# Side-chain swaps in a minibinder against a PadR domain

The target was the N-terminal domain-containing PadR transcription regulator from Lysinibacillus. The binding site ran across helices, loops and strands, combining tyrosine rings with charged side chains. The binder was a 77-residue miniprotein.

Target sequence: MIDTYTCVKYNYLMDNKNNNTQYLKGLFEIAILMMLQKKTMYGYELTKELKESKCFSISDGSIYPILKRLTANDYVDVFSEEYEGRIRKYYRITDLGKALVENKLKELETILNYFEEIKGMD

Starting binder sequence: DDLVRVRVSDDTTVEVTRRLYRAIRRRARKARSALRGISSDDKLEFAFMHLKEKSPELLKDRQTRRNAIAILKRLLQ

Co-folded model of the target and the binder:
Amino acid sequence: MIDTYTCVKYNYLMDNKNNNTQYLKGLFEIAILMMLQKKTMYGYELTKELKESKCFSISDGSIYPILKRLTANDYVDVFSEEYEGRIRKYYRITDLGKALVENKLKELETILNYFEEIKGMD
Amino acid sequence: DDLVRVRVSDDTTVEVTRRLYRAIRRRARKARSALRGISSDDKLEFAFMHLKEKSPELLKDRQTRRNAIAILKRLLQ
């Protein structure tokens, strides 16, 4: 099965000057949570995975404020380990984060269905 | 390659090549800019992993990696 997507370009820090920044930020947060649902990751690892997906064009460091907010809101757990003389933080989605993802995906489906209704209006 | 001595604490100096020192400083500046307001631990982890990705040939030796980390820690305080 061939999976075709229209990728959303997102540059968190460089694109914050336009009016649709909150919309793109919300989509990017969901993408982060969905990646963490696949596996527990550390910050640099997550950055690389998101860049390689081709769904988002992200700047270096753009995920860290988002991870901080998601952790503060209990959508993500964080734990730290020492790794080769550095502190490495690992992030894991919580049950609350999974519920957020489910709700946001339903929201997107509803919006897309409405757009299809409008397109069918003549 | 020329060696650079870098003080990383009151009683510790480490050596790296000039090429590596320039790369370290570049990664530290990038991390400070890109991760403004983020903890020093996160900046260090990001900066070092970014250095490994961009300059793997400069970091093949374990002691050299430890020296680079020590310098990055100093620069990112």
């Amino acid at each position: 099965m061939i999976d075709t997507y229209t990728c959303v370009k997102y540059n968190y820090l460089m694109d914050n000057k336009n009016n649709n920044t909150q919309y793109l930020k919300g989509l990017f947060e969901i993408a982060i949570l969905m990646m963490l649902q696949k596996k527990t990751m550390y910050g640099y690892e997550l950055t690389k995975e998101l860049k390689e997906s081709k769904c988002f064009s992200i700047s270096d460091g753009s995920i860290y404020p988002i991870l901080k907010r998601l952790t503060a809101n209990d959508y993500v757990d964080v734990f730290s380990e020492e790794y080769e003389g550095r502190i490495r933080k690992y992030y894991r989605i919580t049950d609350l984060g999974k519920a957020l993802v489910e709700n946001k995906l339903k929201e997107l489906e509803t919006i897309l269905n409405y757009f299809e209704e409008i397109k069918g209006m003549d | 390659d020329d060696l650079v001595r870098v003080r990383v604490s009151d009683d510790t100096t480490v050596e790296v090549t000039r090429r590596l020192y320039r790369a370290i400083r570049r990664r530290a500046r990038k991390a400070r800019s890109a991760l403004r307001g983020i903890s020093s631990d996160d900046k260090l982890e990001f900066a070092f992993m970014h250095l490994k990705e961009k300059s793997p040939e400069l970091l093949k030796d374990r002691q050299t990696r430890r020296n680079a980390i020590a310098i990055l820690k100093r620069l990112l305080q």

Nothing was measured in a laboratory: every structure was computed, and each effect was judged from the modelled interface. Each mutant was made from the best design so far, the current lead, and compared with it.

In the starting model, binder helix 2 made most of the contacts, reaching from target Y44, D60 and Y64 to the strand running from R86 to K89. Binder helix 1 and the following loop lay against target D60, G61, Y64 and P65, while helix 3 met target G85 and R86.

## The Y64 surface and the neighbouring strand

The first mutant combined A34V, D42Y and F46M, and predicted affinity fell sharply. Binder A34 had rested against target D60, D42 had lain on Y64 and formed a salt bridge with K89, and F46 had touched Y44, D60 and Y64. The mutant could not be placed reliably on the target, so its own contacts were unknown. Losing the charge pair or the aromatic ring could each have contributed.

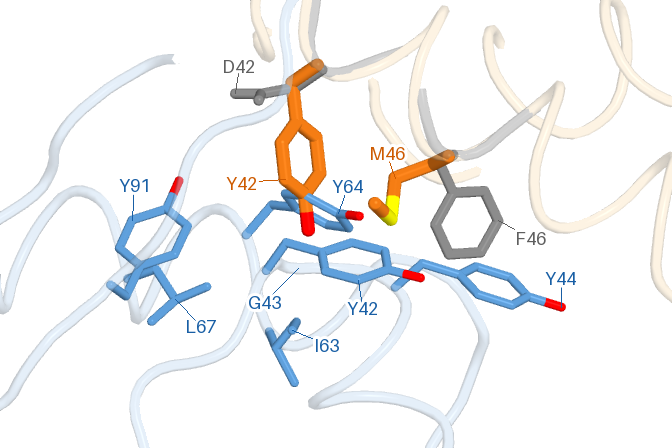
D42Y and F46M, overlaid on the earlier pose near target Y44 and Y64, with old side chains in gray, new ones in orange and target residues in blue. The close-ups each come from a single predicted structure, whose polar contacts are dashed; the description keeps to bonds found in a majority of the models.

D41N alone also caused a large fall in predicted affinity. Binder D41, in helix 2, had sat against target I87, and no dependable binding mode emerged with asparagine. That contact did not explain the loss, because the two side chains are nearly the same size. The negative charge may have mattered beside a strand rich in arginine and lysine.

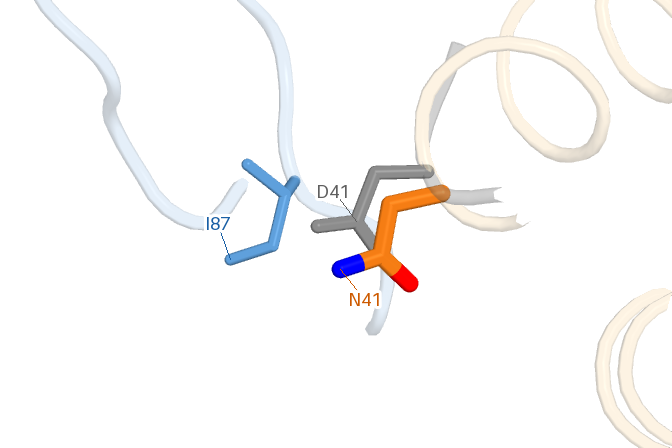
D41N, overlaid on the earlier pose beside target I87.

With F48Y, predicted affinity fell. The helix 2 phenylalanine had lain against target R86, and the tyrosine mutant's placement was uncertain. Tyrosine keeps the ring, which suggested that its added hydroxyl was poorly accommodated.

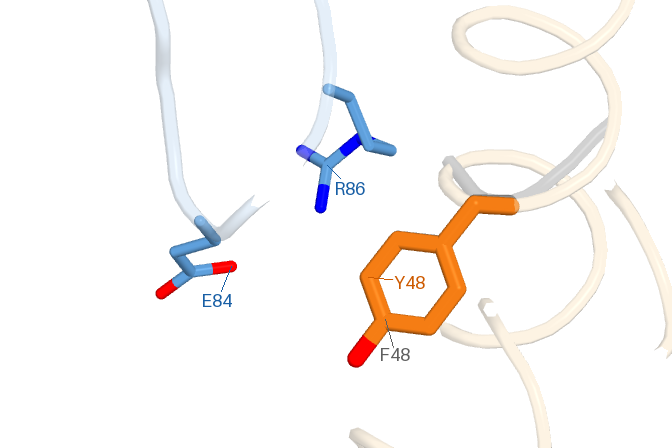
F48Y near target E84 and R86.

A mutant carrying A34K, F48L and H50V lost much of its predicted affinity. The original binder residues had touched target D60, R86 and Y44, respectively, and no trustworthy complex was obtained after the swaps. A lysine near D60 might have offered a charge pair, but the mutant also removed rings from positions 48 and 50. The effects could not be separated.

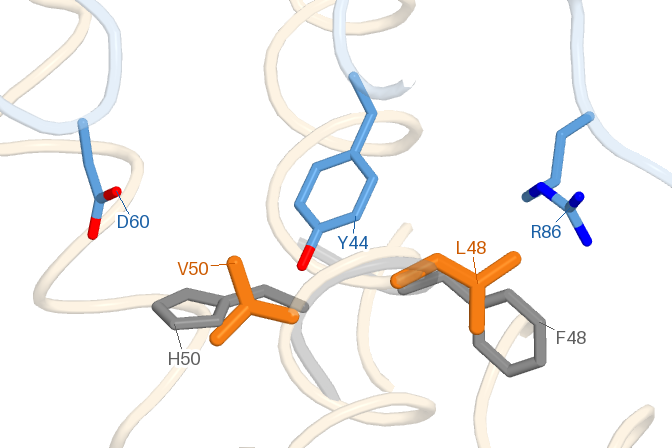
H50V and F48L, overlaid on the earlier pose with target Y44, D60 and R86.

Predicted affinity dropped steeply for L35S, I38R and F48L together. Binder L35, in helix 1, had covered target G61 and Y64, loop residue I38 had covered Y64 and P65, and F48 had met R86. The mutant's position was unresolved. Serine and arginine were plausibly poor replacements over a largely nonpolar patch, although F48L may have shared the blame.

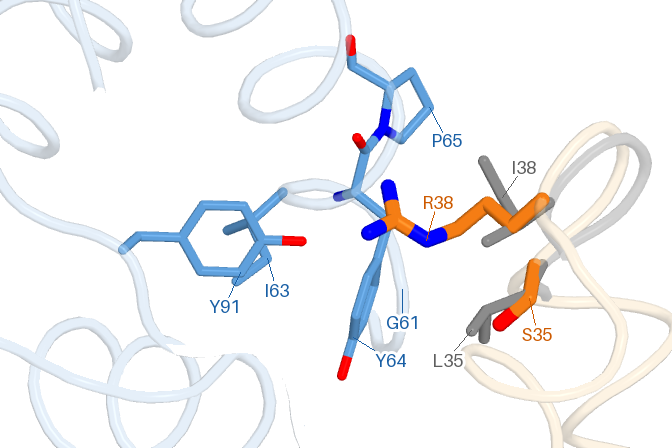
I38R and L35S, overlaid on the earlier pose near target G61, Y64 and P65.

The single swap D42E lowered predicted affinity greatly. Binder D42 had both lain against target Y64 and paired with K89, whereas the glutamate mutant found no reliable fit. Because the charge was preserved, the extra methylene was the likely problem: this position appeared to need a short acid.

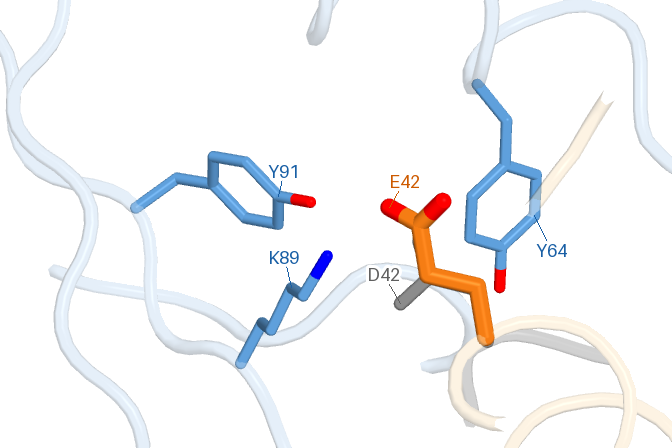
D42E, overlaid on the earlier pose with target Y64, K89 and Y91.

## Binder helix 2 between target R88 and Y44

Combining D41N, E45K and F46D produced a large fall in predicted affinity and left the complex poorly defined. Binder D41 had touched target I87, E45 had formed salt bridges with R86 and R88, and F46 had lain among Y44, D60 and Y64. E45K would put a positive charge by the arginines, and F46D a negative one by D60. Both seemed unfavorable, but D41N had already been very costly alone.

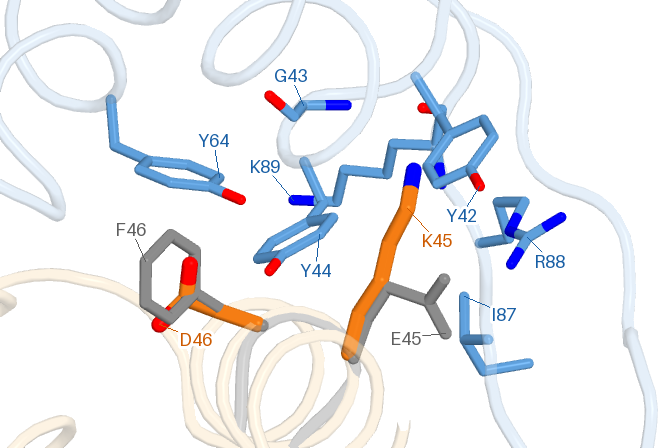
E45K and F46D, overlaid on the earlier pose near target Y44, Y64 and R88.

For D41E, M49A and E53L, predicted affinity was lower than in the current lead. Binder D41 had met target I87, while M49 had rested on Y44 and E53 had hydrogen-bonded to it. No new contacts could be assigned with confidence. Alanine offers less surface and leucine has no side-chain hydrogen-bonding group, so a weaker hold on Y44 was one possible cause.

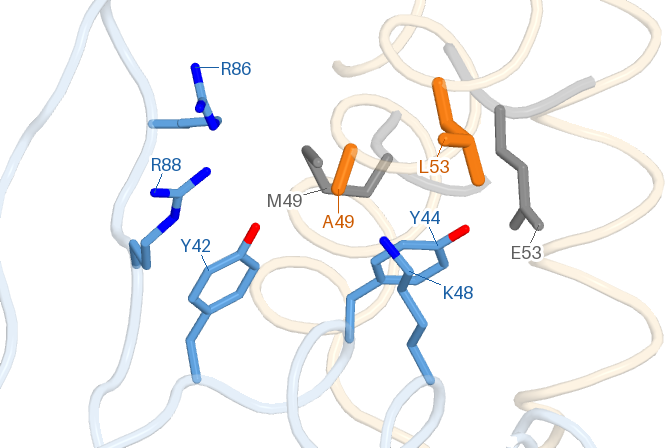
M49A and E53L near target Y44, K48 and R88.

F46N, tested alone, reduced predicted affinity. The binder phenylalanine had spanned target Y44, D60 and Y64, and the asparagine mutant was not docked convincingly. A small polar amide probably could not replace a broad nonpolar ring between the tyrosines.

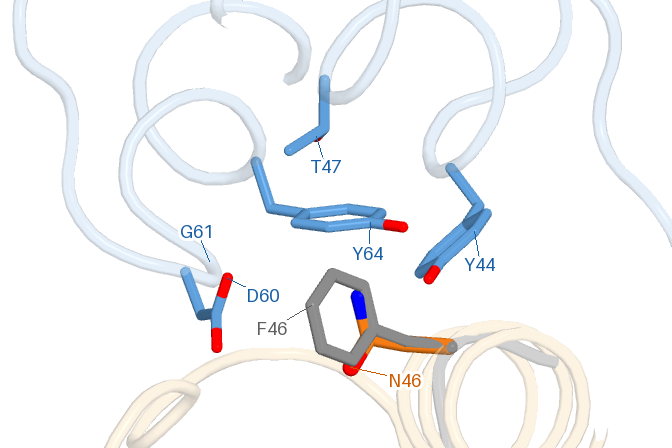
F46N, overlaid on the earlier pose among target Y44, D60 and Y64.

The mutant with E45K, F46Y and E53L showed a steep decline in predicted affinity, with no settled binding mode. It removed the acid that had paired with target R86 and R88, added a hydroxyl to the ring between Y44 and Y64, and deleted a side chain that hydrogen-bonded to Y44. Charge reversal at binder position 45 was a reasonable suspect, but was not isolated.

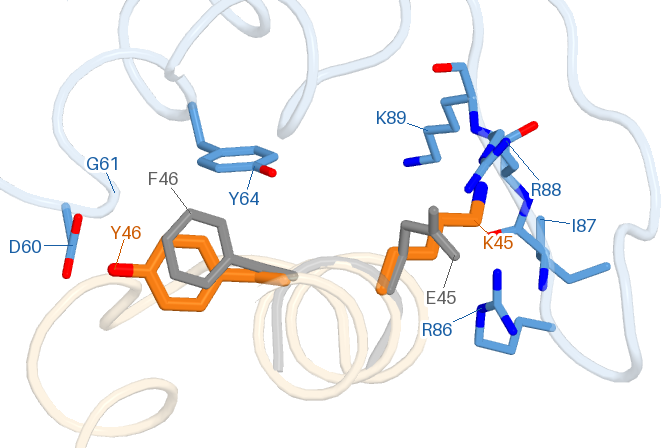
F46Y and E45K, overlaid on the earlier pose near target D60, Y64, R86 and R88.

Predicted affinity fell when M49Y was introduced. Binder M49 had lain against target Y44, and where the tyrosine mutant would sit remained unclear. A rigid ring may have fitted this space less well than the slender, flexible methionine.

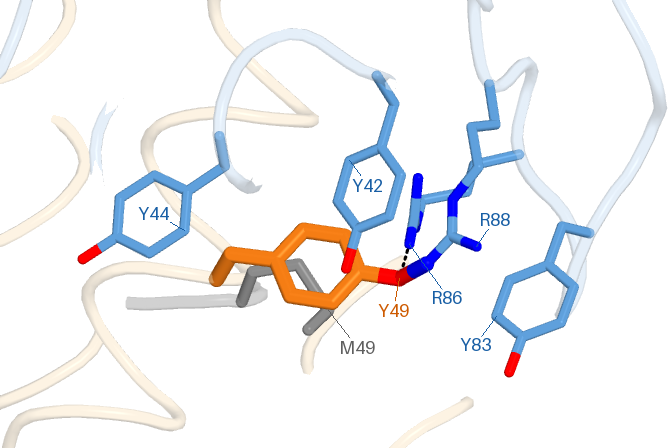
M49Y near target Y42, Y44, R86 and R88.

## The surface around target D60

K30R, I38S and H50R together lowered predicted affinity. Binder K30, in helix 1, had only grazed target D60, I38 had covered Y64 and P65, and H50 had rested on Y44. The modelled complex was too uncertain to show what the new residues did. Serine would cover less nonpolar surface than isoleucine, which might have accounted for the fall.

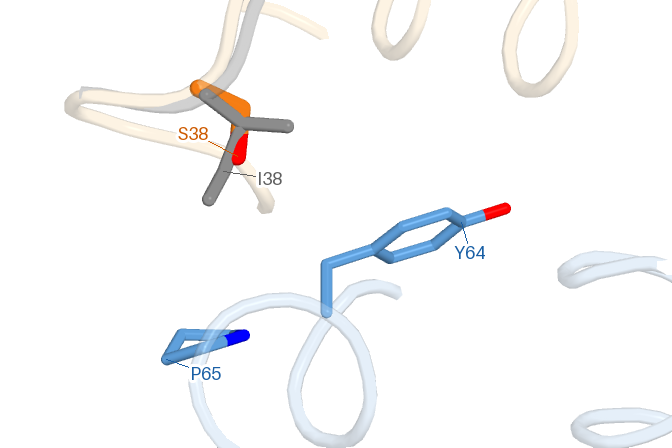
I38S, overlaid on the earlier pose beside target Y64 and P65.

T12Q, H50R and R62K together raised predicted affinity greatly. Binder position 12, in strand 2, and position 62, in helix 3, made no lasting target contact before or after. R50 kept the contact that histidine had made with target Y44 and added a salt bridge to D60, despite coming close to the positive K51. H50R was thus the likeliest source of the gain, although it was not tested alone and had also been part of the preceding mutant. This design became the current lead, carrying all three swaps forward.

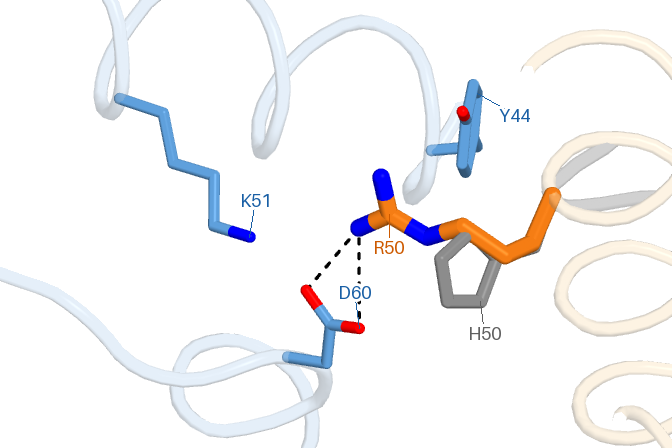
H50R with target Y44, K51 and D60.

On this background, D42L, E45I and F46L brought a large fall in predicted affinity and no credible placement. The binder's acids had paired with target K89, R86 and R88, and F46 had bridged Y44 and Y64. Aliphatic side chains can make neither salt bridges nor aromatic contacts, so greater hydrophobicity apparently did not compensate.

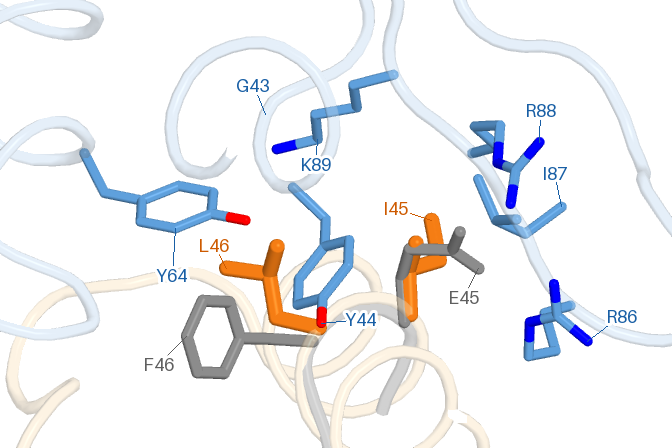
E45I and F46L, overlaid on the earlier pose near target Y44, Y64, R86 and R88.

## Around target Y44

M49G decreased predicted affinity. The binder methionine's side-chain contact with target Y44 gave way to a backbone hydrogen bond. Elsewhere, binder D42 gained a hydrogen bond to target Y91 and E45 settled against R86, while binder K52 approached the like-charged R88. The new contacts apparently did not make up for the missing side chain, and glycine may also have loosened the helix.

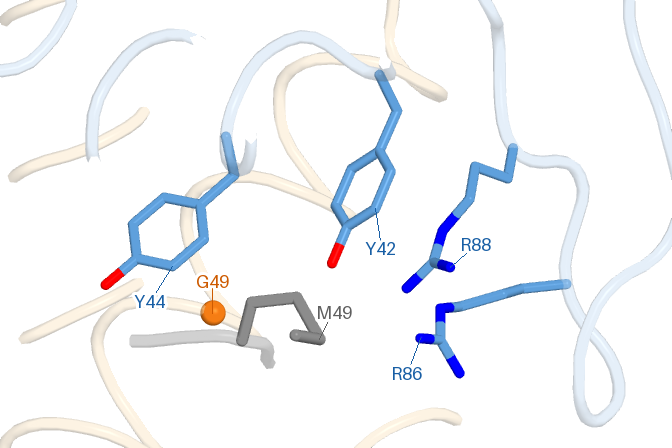
M49G near target Y42, Y44, R86 and R88.

With M49V, the fall in predicted affinity was large. Valine still touched target Y44, and binder R50 gained a hydrogen bond to that tyrosine, so the contacts did not explain the result. Since glycine, valine and tyrosine all fared worse, methionine's particular length and flexibility may have been what suited this position.

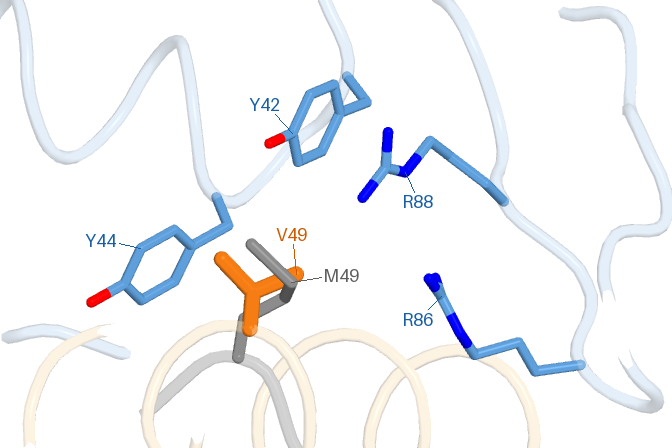
M49V near target Y42, Y44, R86 and R88.

R50Q left predicted affinity essentially unchanged. Glutamine stayed against target Y44, exchanged the salt bridge to D60 for a hydrogen bond, and avoided the like-charge approach to K51. Binder G37 also gained a backbone hydrogen bond to target K68. A long polar side chain that reached D60 therefore seemed sufficient, with or without a charge. The current lead kept R50.

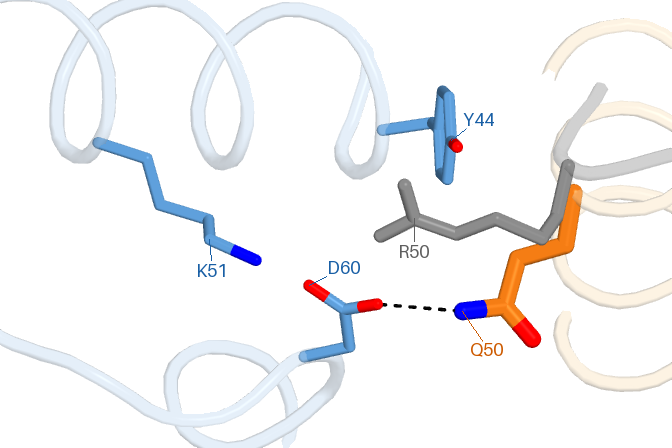
R50Q with target Y44, K51 and D60.

Predicted affinity rose with E53D. In the current lead, binder E53 had hydrogen-bonded to target Y44 and formed a salt bridge with K48. Aspartate kept both interactions and also nestled against Y44. In addition, binder F46 gained contact with target T47, and R50 hydrogen-bonded to Y44. The shorter acid may have let helix 2 sit more snugly. This mutant became the current lead.

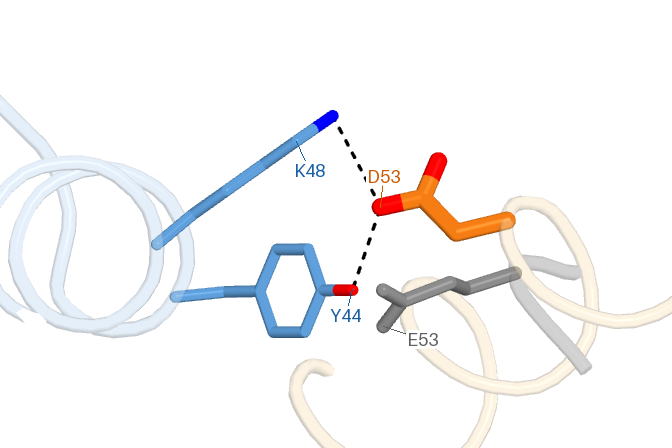
E53D with target Y44 and K48.

## The binder loop beside target K89

S39E sent predicted affinity sharply down. Binder S39, in the loop before helix 2, had only brushed target K89, and the glutamate mutant could not be positioned with confidence. So slight a contact did not explain the loss. Glutamate might have disturbed the loop or the nearby acids D41 and D42, outweighing any attraction to the lysine.

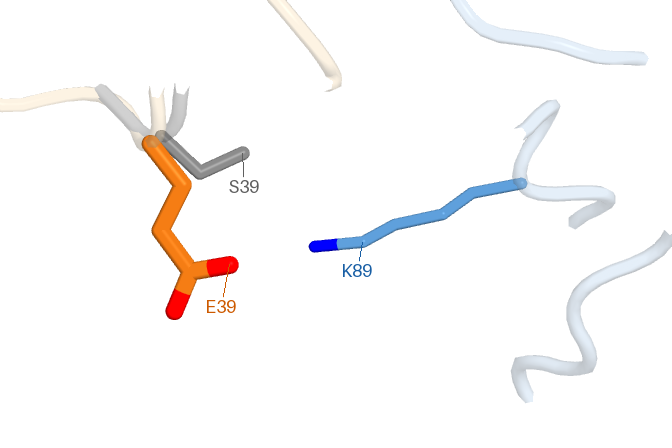
S39E, overlaid on the earlier pose beside target K89.

## What the target wants from a binder

The best design carried T12Q, H50R, R62K and E53D. Its predicted affinity was far above that of the starting binder, and its interface was modelled with confidence.

Final binder sequence: DDLVRVRVSDDQTVEVTRRLYRAIRRRARKARSALRGISSDDKLEFAFMRLKDKSPELLKDKQTRRNAIAILKRLLQ

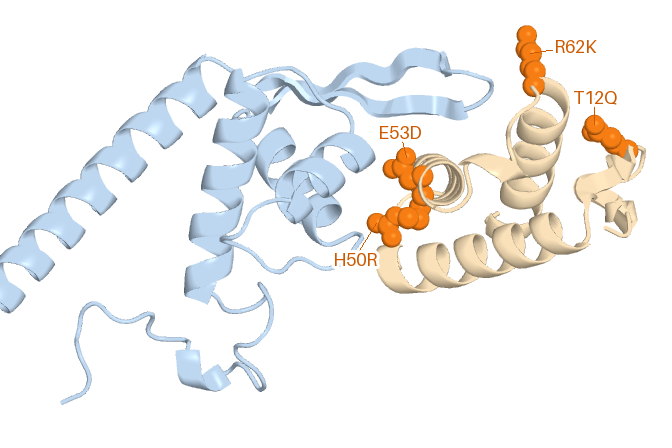
The whole final complex, with the target in pale blue, the binder in pale orange and side chains that differ from the start as orange spheres.

Along the target's basic strand, the predictions favored acids on binder helix 2: aspartate at 41 beside I87, aspartate at 42 paired with K89, and glutamate at 45 paired with R86 and R88. Phenylalanine at 48 was preferred against R86. Over target Y64, they favored phenylalanine at 46, flanked by nonpolar L35 and I38. The evidence for binder positions 35, 38 and 45 came only from combined swaps.

Around target Y44, the predictions favored methionine at binder position 49, arginine or glutamine at 50 reaching to D60, and aspartate at 53 pairing with K48. They argued against neutralizing D41, lengthening D42, making F46 small and polar, adding a hydroxyl to F48, replacing M49 with a shorter or aromatic residue, and placing glutamate at 39. Overall, the modelled interface rewarded charge matching only when side-chain length and shape also suited the position.